# Reshaping a nanobody interface with thiamine-phosphate pyrophosphorylase

The target was thiamine-phosphate pyrophosphorylase from Alphaproteobacteria, possibly a single domain of it: MKLDPFYLIVDNADWVERLVPLGIKLIQLRMKNKNIEIINHHIKRAKNICDKFGAQLVINDYWKIAIDEKCDFIHLGQEDLCNADIPAIRKNGIKFGLSTHDEHELDISMSVSPEYIALGPIYPTILKK

The starting binder was a nanobody of 118 residues: EVQLVESGGGLVQPGGSLRLSCAASDYLSNIAVVGWYRQAPGKGREFVAAIYSSGRTNYADSVKGRFTISRDNSKNTVYLQMNSLRAEDTAVYYCAALLKTRGSVLYWGQGTQVTVSS

Here is the predicted structure of the unmutated complex.
Amino acid sequence: MKLDPFYLIVDNADWVERLVPLGIKLIQLRMKNKNIEIINHHIKRAKNICDKFGAQLVINDYWKIAIDEKCDFIHLGQEDLCNADIPAIRKNGIKFGLSTHDEHELDISMSVSPEYIALGPIYPTILKK
Amino acid sequence: EVQLVESGGGLVQPGGSLRLSCAASDYLSNIAVVGWYRQAPGKGREFVAAIYSSGRTNYADSVKGRFTISRDNSKNTVYLQMNSLRAEDTAVYYCAALLKTRGSVLYWGQGTQVTVSS
Repeated sequence: MKLDPFYLIVDNADWVERLVPLGIKLIQLRMKNKNIEIINHHIKRAKNICDKFGAQLVINDYWKIAIDEKCDFIHLGQEDLCNADIPAIRKNGIKFGLSTHDEHELDISMSVSPEYIALGPIYPTILKK
Repeated sequence: EVQLVESGGGLVQPGGSLRLSCAASDYLSNIAVVGWYRQAPGKGREFVAAIYSSGRTNYADSVKGRFTISRDNSKNTVYLQMNSLRAEDTAVYYCAALLKTRGSVLYWGQGTQVTVSS
């Protein structure tokens, strides 16, 4: 699987509904500090518009909702990975990407074979040549 | 983008040894980590070993003490030395690389067959 080089991250479905019809092909919905009912509502809206236009939606953190709403791609941080039911995610055909901040997190990430690994500040500050 | 070509697979008896090679189309200094994975028929892909740009290595428990991952930066090649091979090690072996870029996907080789048969 190849990721579109334009990978946008937005914090609500209004942005997804605005940007996807304009040609955005890869978009992450990243919602913070919101109640689950609101998050579910936004995920449903985002999935609907992404399905309509053939864009890839990525759901940040909320893997249980992604399973329930039949999303097929999520993004997890290391804390969420630690608490996630990875077998259930894979059983439901959900692909995932991971954030990593050091080589120990890379060890964990390599062991679970994600679709992609985001190398946050690793190389400017942690990994040396 | 990087291309990876595995070689060195073959048929070997239990207890034997093989050395796999993974030649990269980019300098190893541009690659954050090179890993080896394997996939037996009807099974999922399994992590085997990784070597980081720092030189640090990591191994799956099932291969520790038997397999050694190493590299030659002048040849842009990563090696997997496999000793004390067992029937359970039979699989297609893939190398994978993660570039030193933000949001890198894993790049995969086409694989090389290793068959351990008595």

Residues are numbered sequentially along each chain, not by an antibody scheme. All structures and binding outcomes here were computed, and none was measured.

The site combined a target helix bearing Glu103, Leu106, Asp107, Met110 and Ser111 with a strand running from Tyr116 to Leu119 and neighboring loops. In the starting model, the binder's CDR2 faced the helix's acidic residues, while binder Val33, Tyr37, Phe47 and Leu106 gathered around target Met110. CDR3 lay along the strand and reached target Leu3. Each round made one or more swaps in the binder and was compared with the parent, the best design up to that point.

Round 1. Thr101Ile left predicted binding about the same. This CDR3 position only grazed target Leu119, whether it held threonine or isoleucine. Replacing a hydroxyl with hydrocarbon made no new packing contact, and the parent was kept.

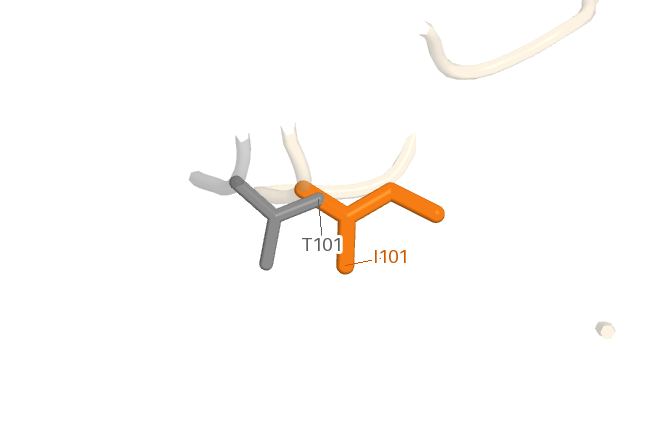
Thr101Ile, with the old side chain in gray and the new in orange; target residues, blue in the close-ups, are too distant to be drawn here. The close-ups each come from a single predicted structure, whose polar contacts are dashed; the discussion ignores those that don't recur across predictions.

Round 2. Ser54Gly/Arg56Asn was predicted to bind worse. In the parent's CDR2, Ser54 hydrogen-bonded to target Glu103, and Arg56 formed salt bridges with both Glu103 and Asp107. The variant could not be placed confidently on the target. Glycine has no hydroxyl and asparagine no charge, so the loop probably suited this acidic surface less well. Both swaps were dropped.

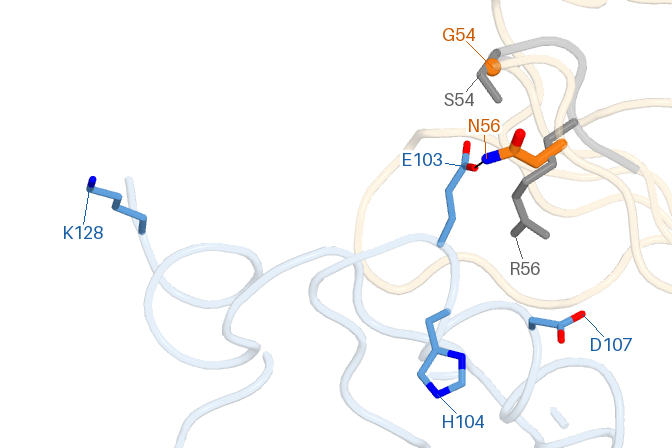
Ser54Gly/Arg56Asn with target Glu103, His104, Asp107 and Lys128.

Round 3. Gly35Met scored about level with the parent. The new CDR1 side chain packed against target Met110, which glycine had hardly reached, but the binder shifted. Its Arg45, Ala50 and Tyr52 made new contacts, while its Ser104 lost a backbone hydrogen bond to target Ile117 and its Leu106 left Met110. Gains and losses apparently canceled, and the parent stayed.

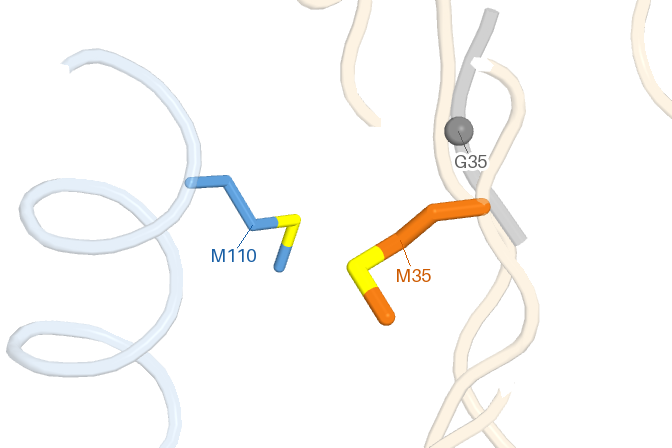
Gly35Met beside target Met110.

Round 4. Arg102Pro/Gly103Ile was predicted to bind far better. Both original CDR3 residues had merely brushed the target strand. Now Pro102 made a backbone hydrogen bond with target Leu119, and Ile103 packed against target Tyr7, Tyr116 and Ala118. Farther along, binder Leu106 gained packing on target Pro114 and a backbone hydrogen bond with Glu115. Proline restricts a backbone and isoleucine favors an extended one, so together they may have set the loop against the strand while covering a nonpolar patch. This design became the parent.

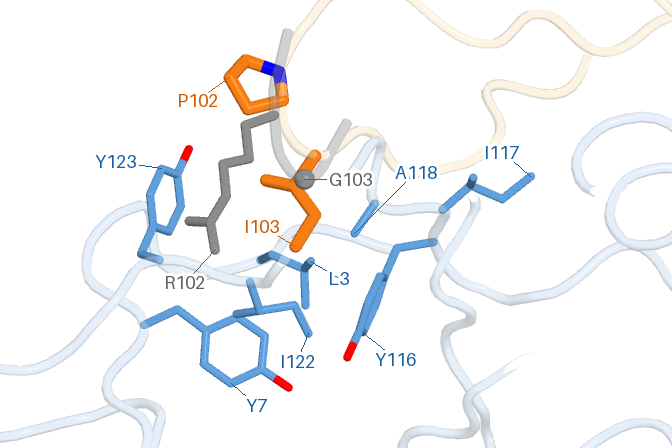
Arg102Pro/Gly103Ile with target Leu3, Tyr7, Tyr116, Ile117 and Ala118.

Round 5. Ile103Gly/Val105Ile came out far behind in the prediction. Ile105 packed on target Leu3, but glycine gave up the packing on target Tyr7, Tyr116 and Ala118. The CDR3 backbone hydrogen bonds to target Leu119 and Glu115 also disappeared, although Pro102 was still present. The proline therefore seemed insufficient to hold the loop in this variant, and the pair was discarded.

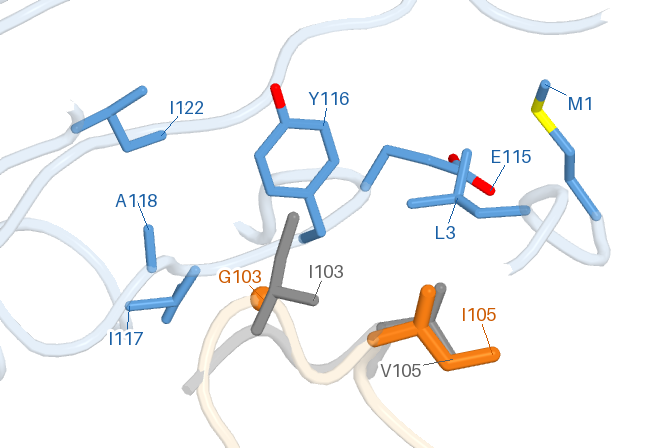
Ile103Gly/Val105Ile with target Met1, Leu3, Tyr116 and Ala118.

Round 6. With Arg56Gly, predicted binding was far weaker. The CDR2 arginine had packed against target Glu103 and paired with the charges of Glu103 and Asp107, whereas glycine made no lasting contact. A regained hydrogen bond from binder Ser54 to Glu103 did not compensate. This single swap isolated the value of arginine, whose long, positively charged side chain can span acids one helical turn apart. Arg56 was retained.

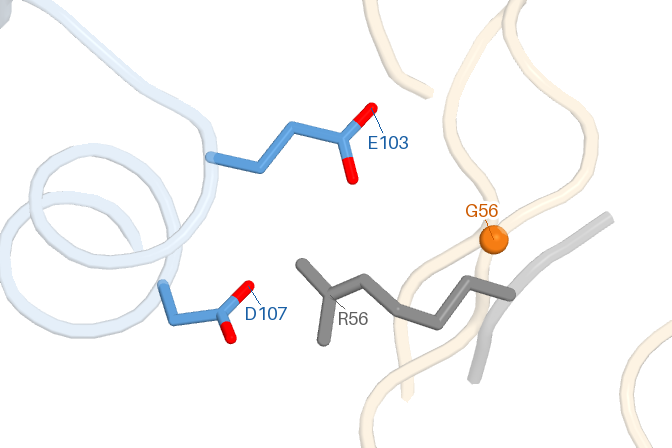
Arg56Gly opposite target Glu103 and Asp107.

Round 7. Arg56Thr/Ser104Asn scored far below the parent and gave no reliable binding pose. Threonine in CDR2 was too short and uncharged to replace the salt bridges, which by analogy with round 6 could account for the result. Ser104 in CDR3 had bonded to target Ile117 through its backbone, and the effect of asparagine there could not be separated. Neither swap was kept.

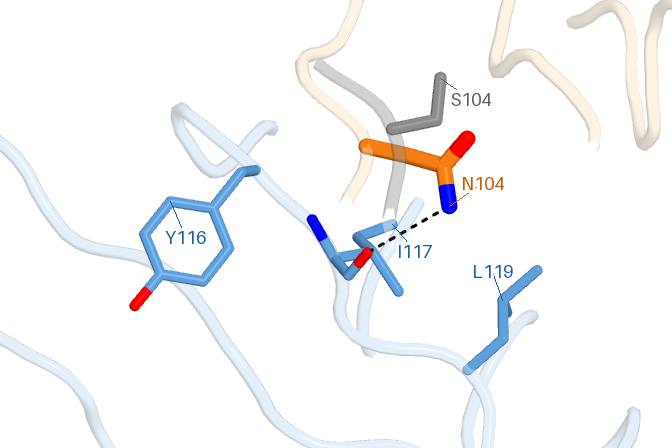
Ser104Asn with target Tyr116, Ile117 and Leu119.

Round 8. Ile103Gly/Val105Pro was expected to reduce affinity sharply. No dependable pose emerged, so new contacts could not be read. As in round 5, CDR3 had lost the side chain that covered target Tyr7, Tyr116 and Ala118. The shared glycine was the likelier cause, leaving the effect of proline at 105 unresolved. The parent was unchanged.

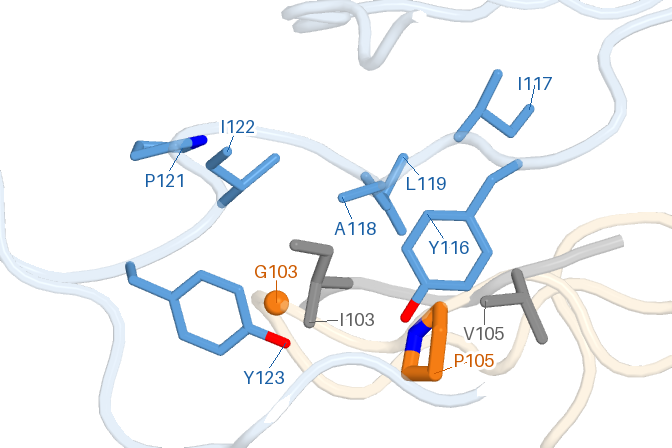
Ile103Gly/Val105Pro with target Tyr116, Ile117, Ala118 and Leu119.

Round 9. Val33Ile/Leu98Trp was predicted to bind worse. Both side chains reached more of the target: Ile33 in CDR1 added target Leu106 to its contact with Met110, and Trp98 in CDR3 added Met110 and Pro114 to Ile117. However, binder Phe47, Arg56 and Leu106 lost their packing on target Ser111, Glu103 and Met110, respectively. The added bulk may have displaced its neighbors, and the pair was set aside.

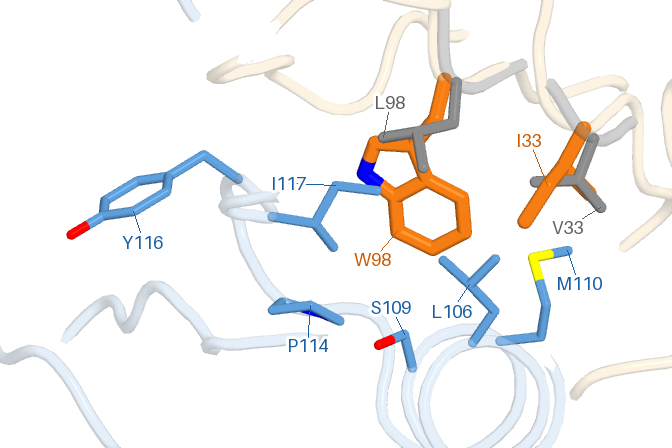
Val33Ile/Leu98Trp with target Leu106, Met110, Pro114 and Ile117.

Round 10. Val33Ile alone came out ahead in the prediction. Isoleucine kept valine's contact with target Met110, and its extra carbon extended the packing to target Leu106, on the same face of the helix. Binder Ile103 also picked up target Leu3. This modest enlargement seemed to fit the nonpolar surface, pointing to tryptophan as the liability in round 9. The variant became the parent.

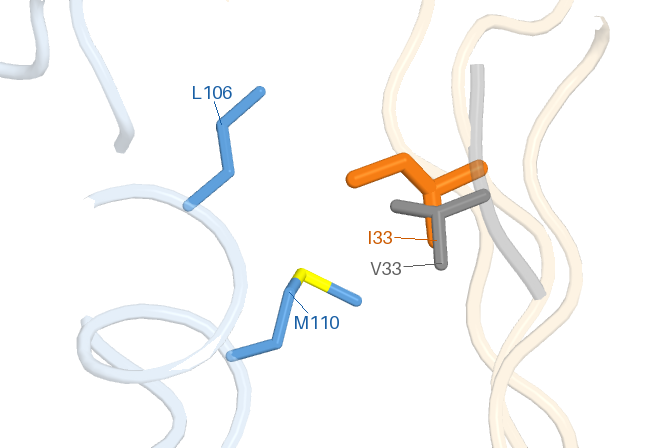
Val33Ile beside target Leu106 and Met110.

Round 11. Asn30Leu/Ala32Gln made little difference to predicted binding. In CDR1, position 30 stayed clear of the target, and Gln32 only skimmed target Leu106. Binder Ile103 lost its contact with target Leu3 at no evident cost. The swapped positions appeared too peripheral to contribute much, and neither change was carried forward.

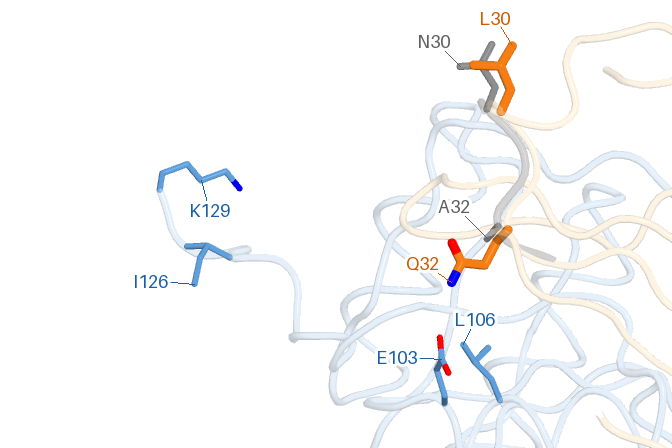
Asn30Leu/Ala32Gln with target Glu103, Leu106, Ile126 and Lys129.

Round 12. Thr101Ile/Val105Pro scored above the parent. The contacts did not explain the gain: in CDR3, Ile101 still grazed target Leu119, and Pro105 packed on target Leu3 as valine had. Proline may have stiffened the loop in its bound shape. Thr101Ile had been neutral in round 1, but on a different parent, so neither swap could take sole credit. Both entered the new parent.

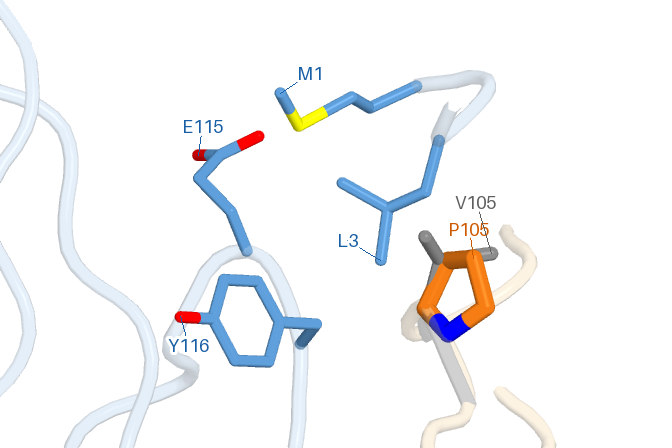
Val105Pro with target Met1, Leu3, Glu115 and Tyr116.

Round 13. For Leu98Ile/Ile101Phe, predicted binding was weaker. Ile98 kept target Ile117 but exchanged Leu119 for Met110, while the ring of Phe101 found no real packing. Binder Tyr37, Phe47 and Leu106 gained contacts, but binder Leu106 lost target Met110, and Tyr52 lost its hydrogen bond to the backbone of target Glu103. The rearranged interface apparently fitted less well, and both CDR3 swaps were dropped.

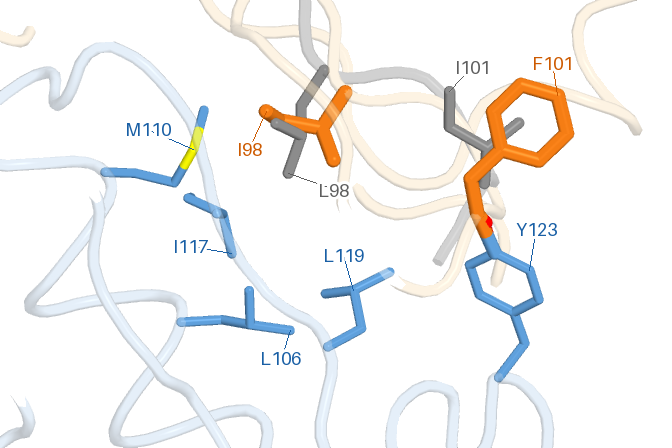
Leu98Ile/Ile101Phe with target Leu106, Met110, Ile117 and Leu119.

Round 14. Ser104Tyr/Leu106Asn was predicted to bind far worse, and its position on the target was uncertain. Both CDR3 residues had made backbone hydrogen bonds to the target, and binder Leu106 had also packed on target Met110, Ser113 and Pro114. Polar asparagine may have been a poor partner for that surface, or tyrosine may have crowded the strand. The parent was retained.

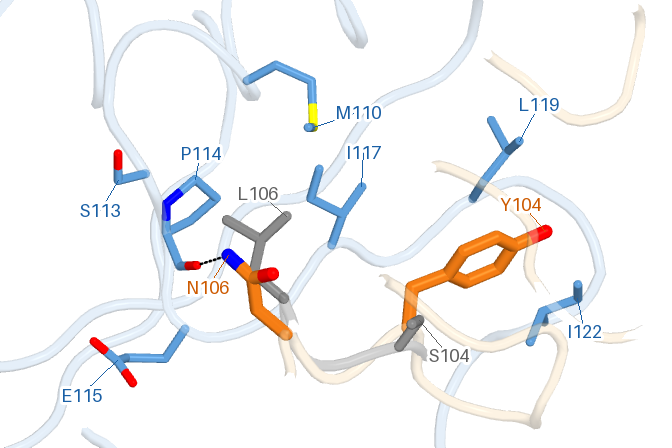
Ser104Tyr/Leu106Asn with target Met110, Ser113, Pro114, Glu115 and Ile117.

Round 15. Tyr52Thr/Ile101Phe came out behind in the prediction. Tyr52 in CDR2 had packed on target Glu103 and Leu106 and hydrogen-bonded to Asp107 and the helix backbone. Threonine also carries a hydroxyl, but it was too short to keep any steady contact. That loss offered a plausible explanation, although Phe101, again only brushing target Leu119, could have contributed. The pair was not adopted.

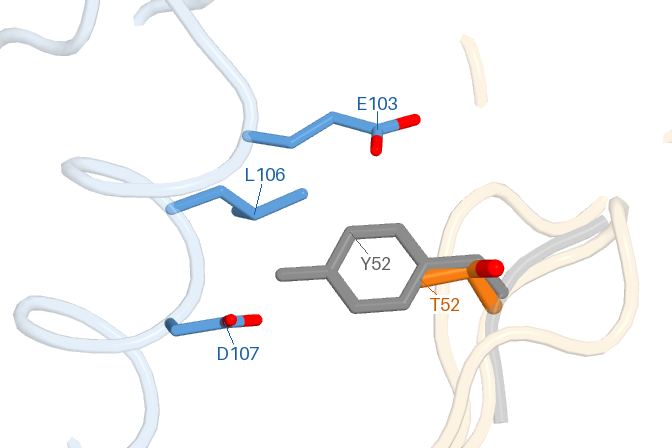
Tyr52Thr opposite target Glu103, Leu106 and Asp107.

Round 16. Leu98Ile/Pro102Thr was expected to reduce affinity. Thr102 preserved the backbone hydrogen bond with target Leu119, so that bond did not require proline. Ile98 repeated the pattern of round 13, moving from Leu119 toward target Met110 as binder Leu106 lost its hold there. Either this repacking or a more flexible CDR3 could have been responsible, and the parent stood.

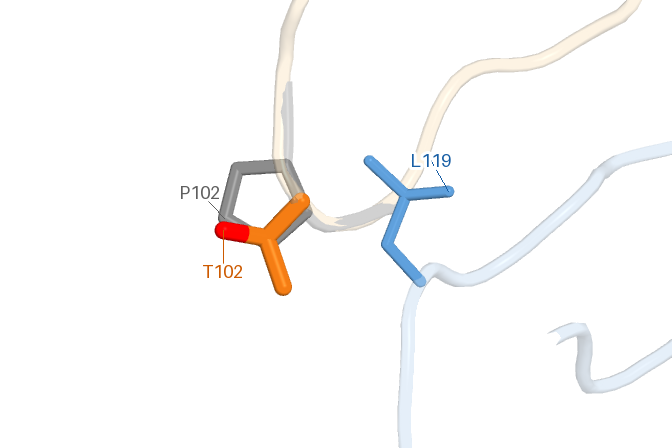
Pro102Thr beside target Leu119.

Round 17. Leu106Ile scored below the parent. The CDR3 isoleucine kept the packing on target Ser113 and Pro114 and the backbone hydrogen bond with Glu115, but no longer packed on Met110. The two side chains are isomers, so shape was the probable cause: leucine branches farther from the backbone, which may have let it reach the helix. Leucine was kept.

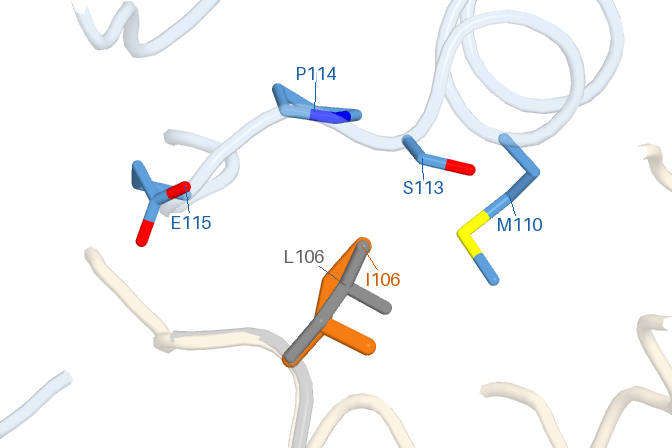
Leu106Ile with target Met110, Ser113, Pro114 and Glu115.

Round 18. Leu98Val/Ile103Leu was predicted to bind about as well as the parent. In CDR3, Val98 exchanged target Ile117 and Leu119 for Met110, and Leu103 kept target Tyr116 while trading Ala118 for Tyr7. Binder Leu106 moved from Met110 to Ile117, and binder Phe47 gained Met110. Losing the contact between binder Leu106 and target Met110 was thus not always costly, perhaps because other nonpolar groups could fill in. The parent remained.

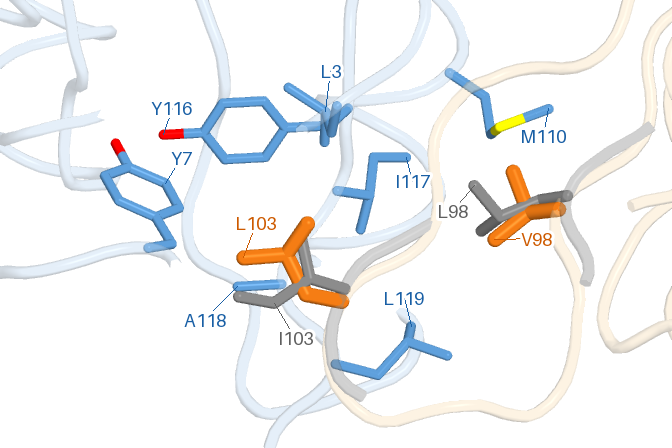
Leu98Val/Ile103Leu with target Tyr7, Met110, Tyr116, Ile117, Ala118 and Leu119.

The best design overall came from round 12 and carried Val33Ile/Thr101Ile/Arg102Pro/Gly103Ile/Val105Pro. It had a confidently modeled interface and was predicted to bind far better than the starting nanobody.

Its sequence was: EVQLVESGGGLVQPGGSLRLSCAASDYLSNIAIVGWYRQAPGKGREFVAAIYSSGRTNYADSVKGRFTISRDNSKNTVYLQMNSLRAEDTAVYYCAALLKIPISPLYWGQGTQVTVSS

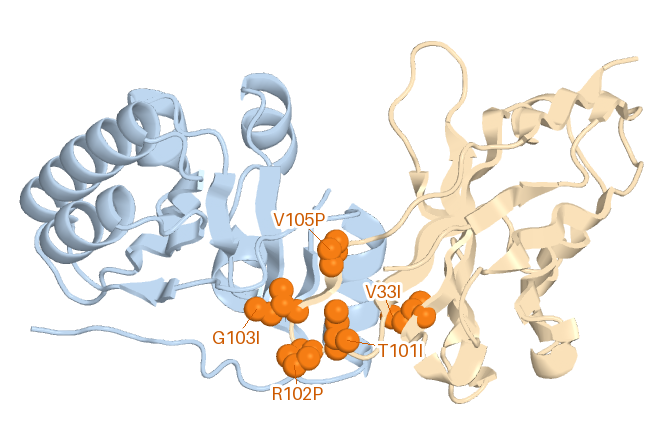
The whole final complex, with the target in pale blue, the binder in pale orange and the side chains that differ from the start as orange spheres.

The predictions favored a binder that met three parts of this target. Opposite the acidic Glu103 and Asp107, they favored a long, positively charged side chain at binder position 56 and an aromatic hydrogen-bond donor at 52, supplied by arginine and tyrosine. Around target Met110 and Leu106, they favored medium-sized aliphatic residues, namely isoleucine at binder position 33 and leucine at 98 and 106, supported by framework Tyr37. Along the target segment from Glu115 to Leu119, they favored a CDR3 that made backbone hydrogen bonds through positions 102, 104 and 106 and placed a branched nonpolar side chain at 103 against target Tyr116. Prolines at 102 and 105 belonged to the preferred loop, though each arrived with another swap.

The predictions argued against short, uncharged residues at binder position 56, glycine at 103, tryptophan at 98 and isoleucine at 106. Isoleucine at 98, phenylalanine at 101, threonine at 52 and the pairing of Tyr104 with Asn106 were also suspect, but none was tried alone. Larger side chains at 30, 32 and 35 brought no predicted benefit. Added bulk was favored where it reached nonpolar target surface while leaving the salt bridges and backbone pairing in place.